# Fitting an antibody to a winged helix-turn-helix protein

The surface this antibody covers runs from a helix, across a loop and onto a second helix, with short strands alongside. It mixes hydrophobic side chains with acidic and basic ones, and belongs to a winged helix-turn-helix domain-containing protein from Faecalibacillus faecis.

The target sequence, possibly one domain of the protein: MNDRLNDRLNDRLNDRLNDRLNDRLNSSMKGILEQLYIDPGYSVTELSKLLGISRTTVSNSIKKLKNQGIIERVGNNKKGYWKIKR

The starting antibody Fv: VH: QVQLQQSGPGLVKPSQTLSLTCGISGDSISASVPAWNWLRQSPSRGLEWLGRTRYIGGVENDYAVSMKSRITINPDTSRNQFSLQLNSVTPEDTAVYYCARLATSSGSAGTGNGHVWGRGTLVTVSS VL: QSVLTQPPSASGTPGQRVTISCSGSSSNIGRNIVNWYQQVPGKPPKLLIYYNNSRPSGVSDRFSGSKSGTSASLAISGLQSEDEADYYCEAFDFSLLSFVFGGGTKLTVL

Predicted starting complex, target first:
Amino acid sequence: MNDRLNDRLNDRLNDRLNDRLNDRLNSSMKGILEQLYIDPGYSVTELSKLLGISRTTVSNSIKKLKNQGIIERVGNNKKGYWKIKR
Amino acid sequence: QVQLQQSGPGLVKPSQTLSLTCGISGDSISASVPAWNWLRQSPSRGLEWLGRTRYIGGVENDYAVSMKSRITINPDTSRNQFSLQLNSVTPEDTAVYYCARLATSSGSAGTGNGHVWGRGTLVTVSS
Amino acid sequence: QSVLTQPPSASGTPGQRVTISCSGSSSNIGRNIVNWYQQVPGKPPKLLIYYNNSRPSGVSDRFSGSKSGTSASLAISGLQSEDEADYYCEAFDFSLLSFVFGGGTKLTVL
Repeated sequence: MNDRLNDRLNDRLNDRLNDRLNDRLNSSMKGILEQLYIDPGYSVTELSKLLGISRTTVSNSIKKLKNQGIIERVGNNKKGYWKIKR
Repeated sequence: QVQLQQSGPGLVKPSQTLSLTCGISGDSISASVPAWNWLRQSPSRGLEWLGRTRYIGGVENDYAVSMKSRITINPDTSRNQFSLQLNSVTPEDTAVYYCARLATSSGSAGTGNGHVWGRGTLVTVSS
Repeated sequence: QSVLTQPPSASGTPGQRVTISCSGSSSNIGRNIVNWYQQVPGKPPKLLIYYNNSRPSGVSDRFSGSKSGTSASLAISGLQSEDEADYYCEAFDFSLLSFVFGGGTKLTVL
């Protein structure tokens, strides 16, 4: 992985905070993306606690992010990670 | 048990490149749970995070914004190690440099192998 | 100078309770978890508290952490001479896109 891909990931996070793009993502989805950038291995329970929202809201928001192609599940074992897609 | 072995020169001249290597035993650099980090510590600036490499469906590197123009972290899966290169050093880059395995999720951070630090390497930048 | 502000020193006598503060902002502590590290001279930092208030296995329950708003606090109860060390808070900062540390607090056990 090179520095240009990391720069594009940071730019994509900034785009998620842009007012025009923010209309497509609710506050729960934005908060989840921010936390997954820090650690893609945060569990639903950890995200729920970090963001002060229910576990059901976290799960539904993750489904929406996945269905929109914004994140994908990655992993070779029982523990997976949420990668933020370009 | 996970252990980190640091190596590299302790003296670097100004304008040159600082290069350090961290070898890993007891775990694989391609493990998808932990992030493999470089940090440094000096009396004037304290502890600073420099960047990380991690495996999330491929190698992903993140660098502190202040370091991004000068820093490269390279994983080497064949040798199970990762390196730090810091270009164009000045005396302000004099510090103890640490490599570290840092897990940030609560399920990983609480284990005995969740946080493992190398012993540190003093790098002095001087003529 | 540090993004996270800690008092440079703290002290207590054996058996007492000491607290160490860490002040940040909405771009770091206000939104993100806080970790605490203990550092004995000549050694690397050791994780003491993670996820605001959790202890790794092997860390005494005399150590506790808390977070409120944009500030965090480490408490050490039943102070012992071996608690004499430097203590650092740490959080991710979204403005800097970096993990940032406090300047450290040197704890002296009198």

All structures and binding outcomes here are computed, not measured. Binder residues carry H: for the heavy chain or L: for the light chain, and target residues have no prefix. Numbering is sequential along each chain rather than following an antibody scheme. Each mutant is made from the best design so far, and only improvements carry forward.

## H:Val59→Phe

Consider H:Val59→Phe. Relative to the starting design, predicted affinity is neither raised nor lowered. Neither side chain keeps a steady contact from this spot in CDR-H2, so the larger ring apparently finds nothing useful to bury itself against.

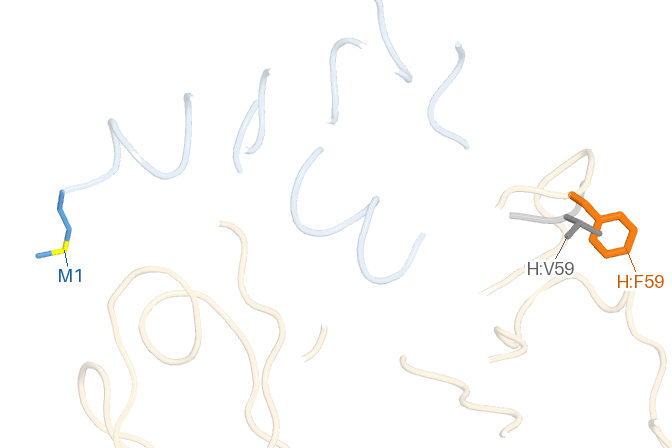
H:Val59→Phe near Met1, with the old side chain gray, the new one orange and the target blue. In every panel, a dashed line is a polar contact in that particular model; only those that persist from model to model count as bonds in the text.

## H:Arg52→Val + H:Thr104→Lys + L:Leu97→Asn

The predicted effect of these replacements is much weaker binding. Originally, H:Arg52 hydrogen-bonds to the backbone of Tyr37 and Ile38, H:Thr104 hydrogen-bonds to Asp39, and L:Leu97 rests against Asn10. The mutant cannot be placed reliably on the target. Valine cannot supply arginine's hydrogen bonds, but any of the three changes could contribute.

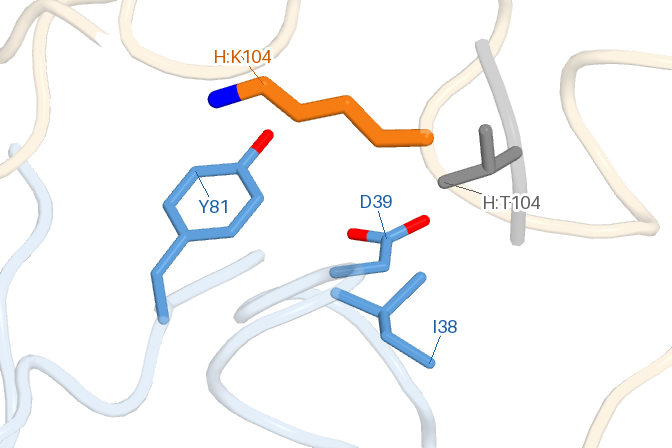
H:Thr104→Lys overlaid on the earlier pose, with Ile38, Asp39 and Tyr81.

## L:Leu97→Arg

Compared with the best design so far, L:Leu97→Arg is predicted to bind about equally well. Leucine's packing against Asn10 gives way to a glancing contact with Tyr37, and the binder shifts. This CDR-L3 position seems not to require leucine specifically.

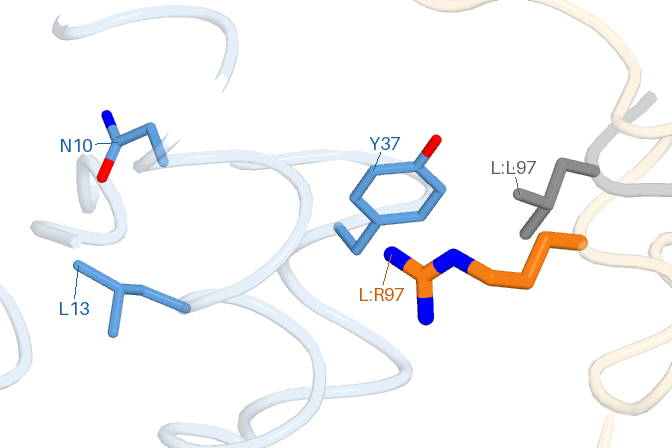
L:Leu97→Arg with Asn10, Leu13 and Tyr37.

## H:Ser32→Gly + L:Arg31→Ser + L:Asn32→Ser

Consider these three smaller residues: modelled affinity stays about level. L:Arg31's salt bridge to Glu34 and L:Asn32's hydrogen bond to Gln35 disappear. Meanwhile, H:Gly32 makes a backbone hydrogen bond to Tyr81 and H:Glu60 pairs with Arg86, so gains may offset losses.

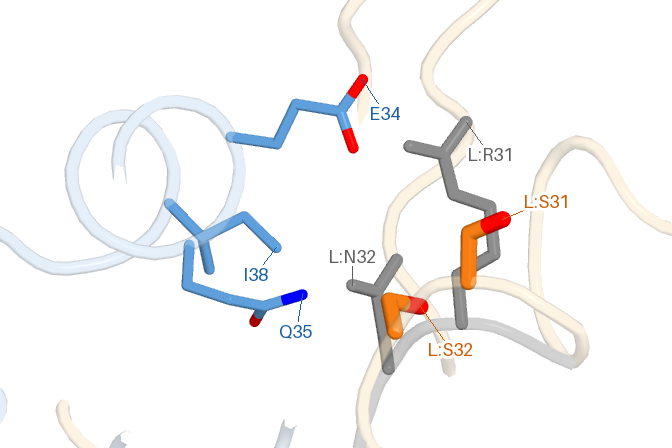
L:Arg31→Ser + L:Asn32→Ser with Glu34, Gln35 and Ile38.

## H:Glu60→Tyr

The expected effect of H:Glu60→Tyr is that binding gets neither stronger nor weaker. Glutamate only grazes Lys83, and tyrosine only grazes Lys83 and Ile84. Although the binder moves, trading one marginal contact for another seems to matter little.

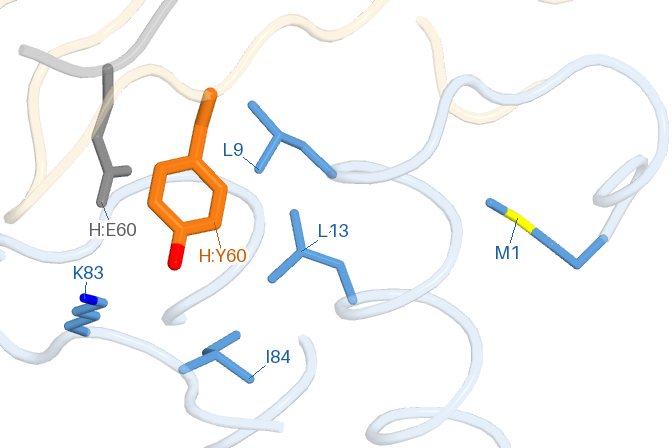
H:Glu60→Tyr with Leu9, Leu13, Lys83 and Ile84.

## H:Arg54→Glu + H:Asn61→Ser + L:Tyr51→Glu

Against the best design so far, this mutant's predicted binding is far worse. H:Arg54 normally hydrogen-bonds to the backbone of Tyr37 and Ile38, L:Tyr51 lies against Glu46, Lys49 and Leu50, and H:Asn61 brushes Asn6. No dependable binding arrangement emerges afterward. Glutamate cannot donate arginine's hydrogen bonds, and an acid near Glu46 could be repelled, though neither effect is tested alone.

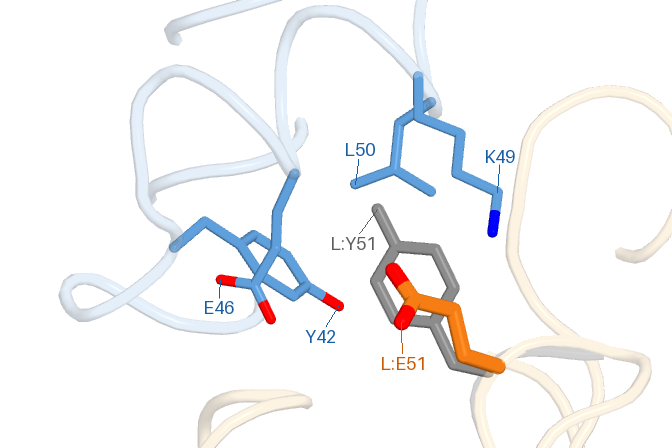
L:Tyr51→Glu overlaid on the earlier pose, with Tyr42, Glu46, Lys49 and Leu50.

## H:Arg52→Ala + L:Asn32→Tyr + L:Tyr51→His

Consider this trio: predicted affinity is lowered. Alanine loses H:Arg52's bonds to the target backbone. L:Tyr32 meets Ile38 instead of bonding to Gln35, and L:His51 sits against Tyr42 instead of the helix bearing Glu46. The binder shifts, and L:Phe94 loses its packing on Glu34 and Ile38. The cost may be spread across these changes.

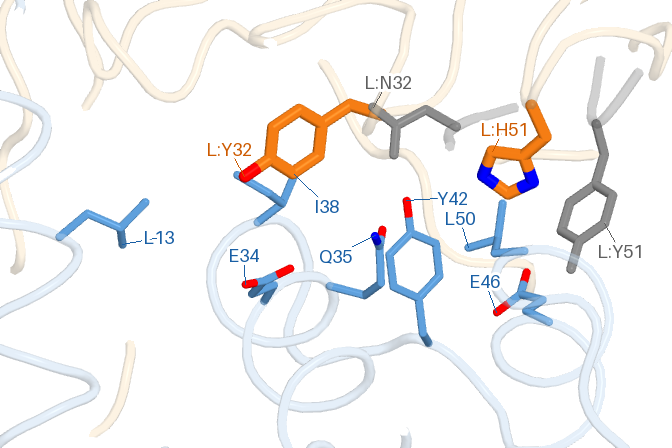
L:Tyr51→His + L:Asn32→Tyr with Gln35, Ile38, Tyr42 and Glu46.

## H:Val33→Gly + H:Gly107→Lys + L:Ser26→Thr

The predicted effect of these replacements is stronger binding, and all three carry forward. Where H:Gly107 hardly reaches Glu46, lysine lies along Lys79 and hydrogen-bonds to the backbone of Gly80, despite the like charge of nearby Arg73. H:Gly33 gives up valine's packing and backbone bond with Tyr81, while L:26 has no lasting contact either way. Lysine's reach is a tempting explanation, but this mutant cannot separate it from the other changes.

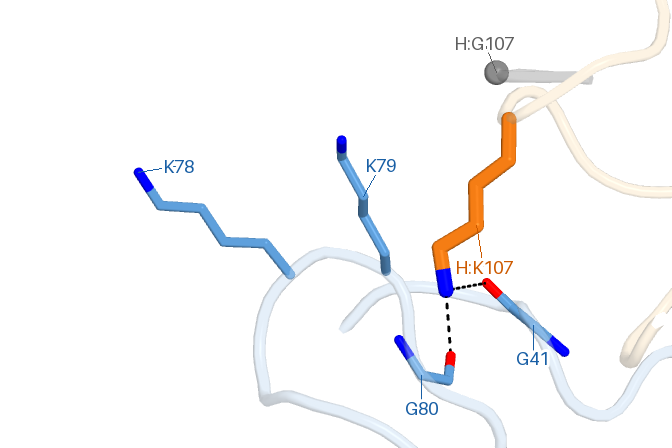
H:Gly107→Lys with Gly41, Lys78, Lys79 and Gly80, the old binder overlaid on the new pose.

## H:Ser32→Gly + L:Arg31→Thr + L:Asn32→Ser

Set against the updated design, this mutant's computed binding is about equivalent. The light chain loses its salt bridge to Glu34 and hydrogen bond to Gln35, while H:Gly32 makes a backbone bond to Tyr81 in a shifted complex. Those polar CDR-L1 contacts again look dispensable, at least in this combination.

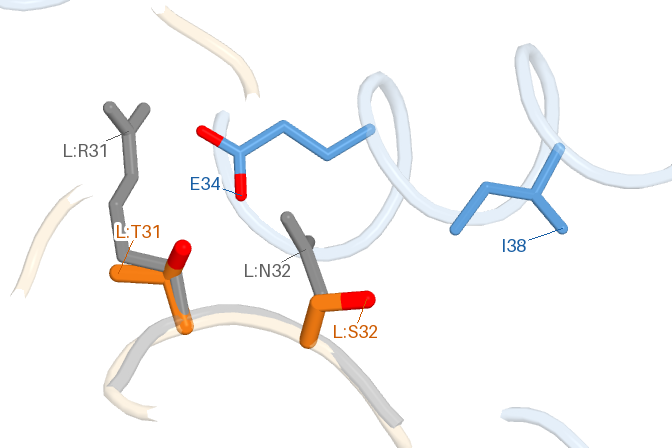
L:Arg31→Thr + L:Asn32→Ser with Glu34 and Ile38, the old binder overlaid on the new pose.

## H:Ala103→His + L:Arg31→Asn + L:Asn32→Ser

Consider these replacements together: expected affinity is essentially unchanged. Histidine just reaches Asp39, where alanine has no regular partner. L:Asn31 makes a backbone hydrogen bond to Gln35 in place of the Glu34 salt bridge, and L:Ser32 drops its predecessor's bond to Gln35. A new bridge between H:Glu60 and Arg86 may compensate.

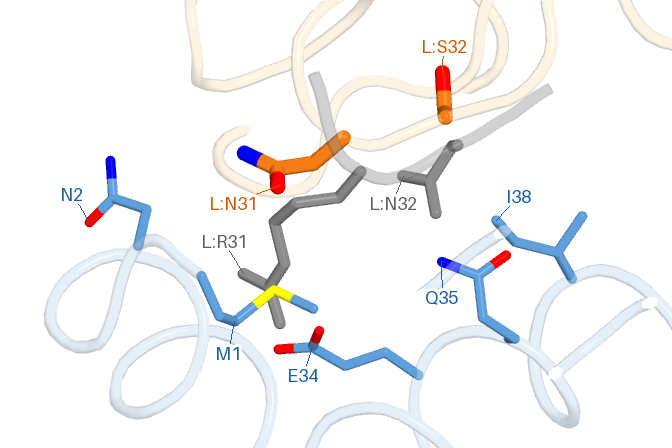
L:Arg31→Asn + L:Asn32→Ser with Glu34, Gln35 and Ile38.

## H:Ile56→Arg

The expected effect of H:Ile56→Arg is that binding gets much weaker. Isoleucine nestles against Pro40 and Lys83, whereas the mutant has no convincing placement. This single replacement pins the loss on one position. Arginine plausibly spoils a compact nonpolar fit while bringing positive charge toward Lys83.

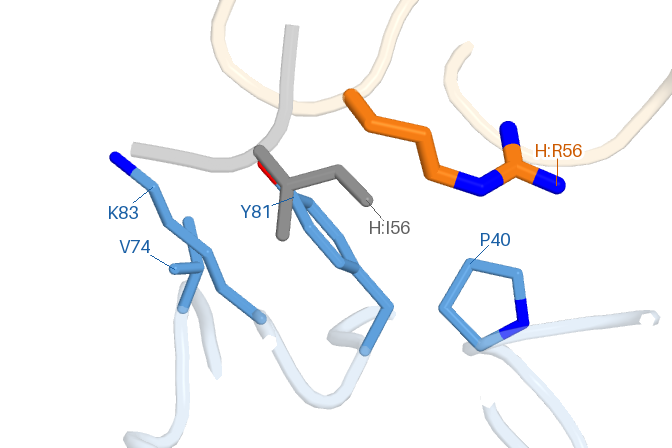
H:Ile56→Arg with Pro40, Val74, Tyr81 and Lys83.

## L:Ile33→Phe

Compared with the best design so far, L:Ile33→Phe is predicted to bind better, and it is kept. Isoleucine only skims Tyr42 and Leu50, while phenylalanine presses against both, plus Glu46 and Lys49. The broad ring probably fills space left open along this helix, where even charged residues offer nonpolar stems. Elsewhere, L:Tyr51 gains a hydrogen bond to Asp39 and H:Ser106 loses its backbone bond to Glu46.

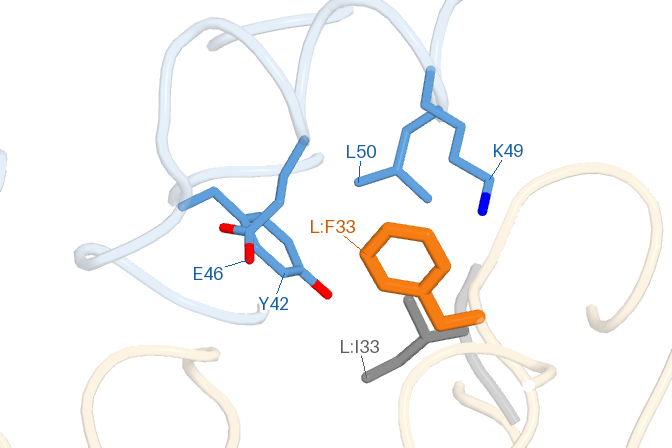
L:Ile33→Phe with Tyr42, Glu46, Lys49 and Leu50.

## H:Lys107→Ser

Consider H:Lys107→Ser. Predicted affinity neither rises nor falls appreciably, so lysine stays. In the current complex it merely brushes Lys78, and serine brushes Lys79. Lysine seems unnecessary here, a reason for caution in crediting it with the earlier gain.

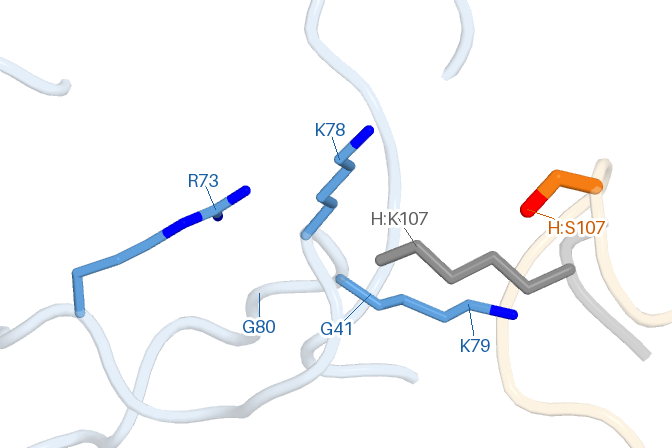
H:Lys107→Ser with Arg73, Lys78, Lys79 and Gly80.

## H:Thr104→Met + H:Gly114→Asp + L:Phe94→His

The modelled effect of this combination is neither stronger nor weaker binding. H:104 touches Asp39 lightly before and after, and H:114 has no stable contact. Histidine turns L:Phe94's packing on Glu34 and Ile38 into looser contact as the binder shifts. Its flat ring may be an adequate stand-in.

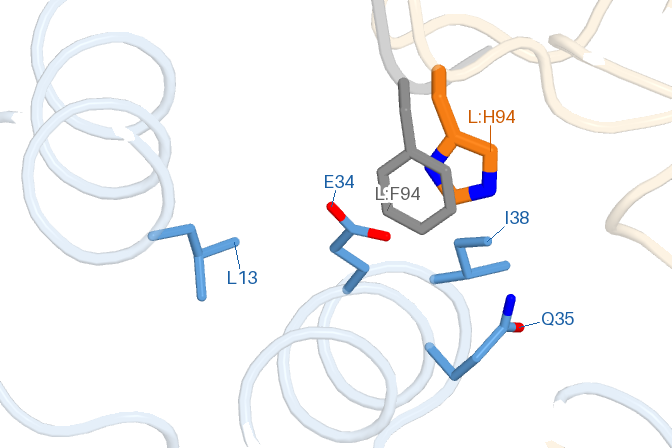
L:Phe94→His with Leu13, Glu34, Gln35 and Ile38.

## L:Phe94→Val

Against the best design so far, L:Phe94→Val is predicted to bind far worse. The packing on Glu34 and Ile38 is gone, and valine only skims Leu5 and Leu9. A new backbone bond between L:Ser95 and Arg8 does not rescue it. Since histidine is tolerated in the preceding combination, ring shape or reach probably matters more than hydrophobicity alone.

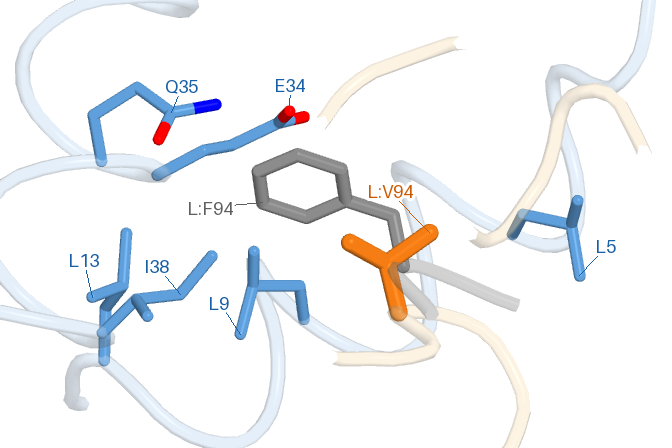
L:Phe94→Val with Leu5, Leu9, Glu34 and Ile38.

## H:Ser32→Gly + L:Asn32→Tyr + L:Ser95→Lys

Consider these three replacements: computed affinity falls. H:Gly32 makes its backbone bond to Tyr81, L:Lys95 finds a new contact with Leu5, and L:Tyr32 swaps a hydrogen bond for packing on Gln35 and Ile38. The binder moves, and L:Phe94 loses its packing on Glu34. Both mutants containing L:Tyr32 disturb L:Phe94, suggesting crowding, though neither isolates the tyrosine.

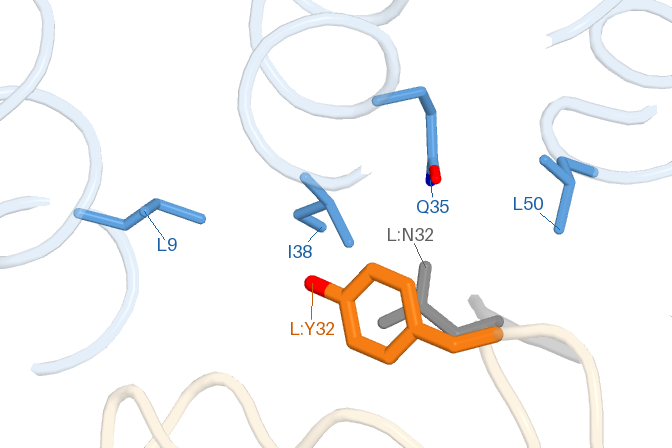
L:Asn32→Tyr with Leu9, Gln35, Ile38 and Leu50.

## H:Ser32→Gly + H:Gly33→Asp + L:Leu97→Gly

The predicted effect of this set is much weaker binding. H:32 stays in faint contact with Tyr81, while H:Asp33 gains hydrogen bonds and packing there. L:Gly97 loses leucine's contact with Leu13 and only grazes Arg8 and Leu9. Removing that side chain or partly burying an aspartate could be costly, but the cause is unresolved.

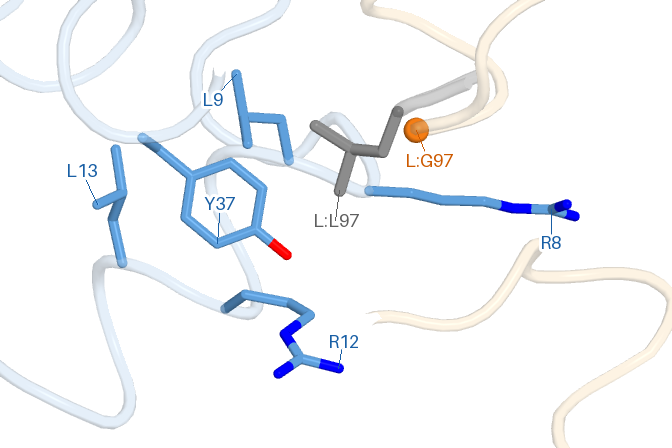
L:Leu97→Gly with Arg8, Leu9, Arg12 and Leu13.

## H:Ser105→Ile

Compared with the best design so far, H:Ser105→Ile has better predicted binding and is kept. Serine makes a backbone hydrogen bond to Asp39 and touches Gly41, yet isoleucine has no persistent contact. Its neighbors gain instead: H:Thr104 settles against Gly41, and H:Lys107 against Gly41 and Tyr81, although L:Tyr51 loses its bond to Asp39. Isoleucine's own contacts cannot explain the gain, which may come from reshaping CDR-H3.

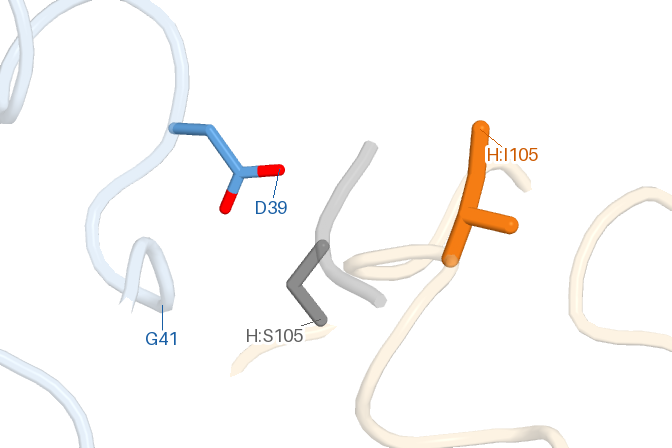
H:Ser105→Ile with Asp39 and Gly41.

## H:Val33→Gly + H:Ser105→Ile + H:Gly107→Lys + L:Ser26→Thr + L:Ile33→Phe

The best design overall carries these five replacements. It is predicted to bind far better than the start, with a confidently modelled interface.

Its sequence: VH: QVQLQQSGPGLVKPSQTLSLTCGISGDSISASGPAWNWLRQSPSRGLEWLGRTRYIGGVENDYAVSMKSRITINPDTSRNQFSLQLNSVTPEDTAVYYCARLATISKSAGTGNGHVWGRGTLVTVSS VL: QSVLTQPPSASGTPGQRVTISCSGSTSNIGRNFVNWYQQVPGKPPKLLIYYNNSRPSGVSDRFSGSKSGTSASLAISGLQSEDEADYYCEAFDFSLLSFVFGGGTKLTVL

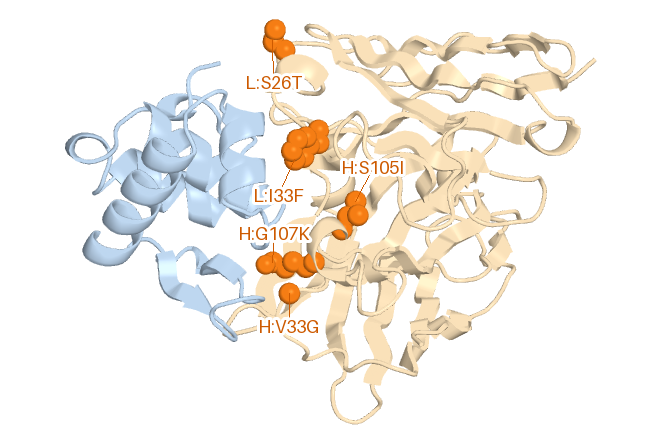
The final complex, with the target pale blue, the binder pale orange and side chains that differ from the start as orange spheres.

## What this target wants from a binder

The predictions favor aromatic rings against both helices. L:Phe92, L:Phe94 and L:Phe99 gather around Ile38, while L:Phe33 and L:Tyr51 cover Tyr42 and Glu46, with L:Phe33 extending to Lys49 and Leu50. Single replacements support a ring over a branched aliphatic side chain at both L:33 and L:94.

In CDR-H2, they favor nonpolar H:Ile56 against Pro40 and Lys83, along with arginines at H:52 and H:54 that hydrogen-bond to the backbone around Tyr37. Evidence for the arginines comes only from combined replacements. In CDR-H3, isoleucine is preferred to serine at H:105, perhaps for positioning its neighbors. The polar contacts of L:Arg31 and L:Asn32 and the lysine at H:107 appear more negotiable.

The clearest changes to avoid, by these predictions, are arginine at H:56 and valine at L:94. With less certainty, they also disfavor shortening H:Arg52, placing acids at H:54 and L:51, putting tyrosine at L:32, and combining aspartate at H:33 with glycine at L:97.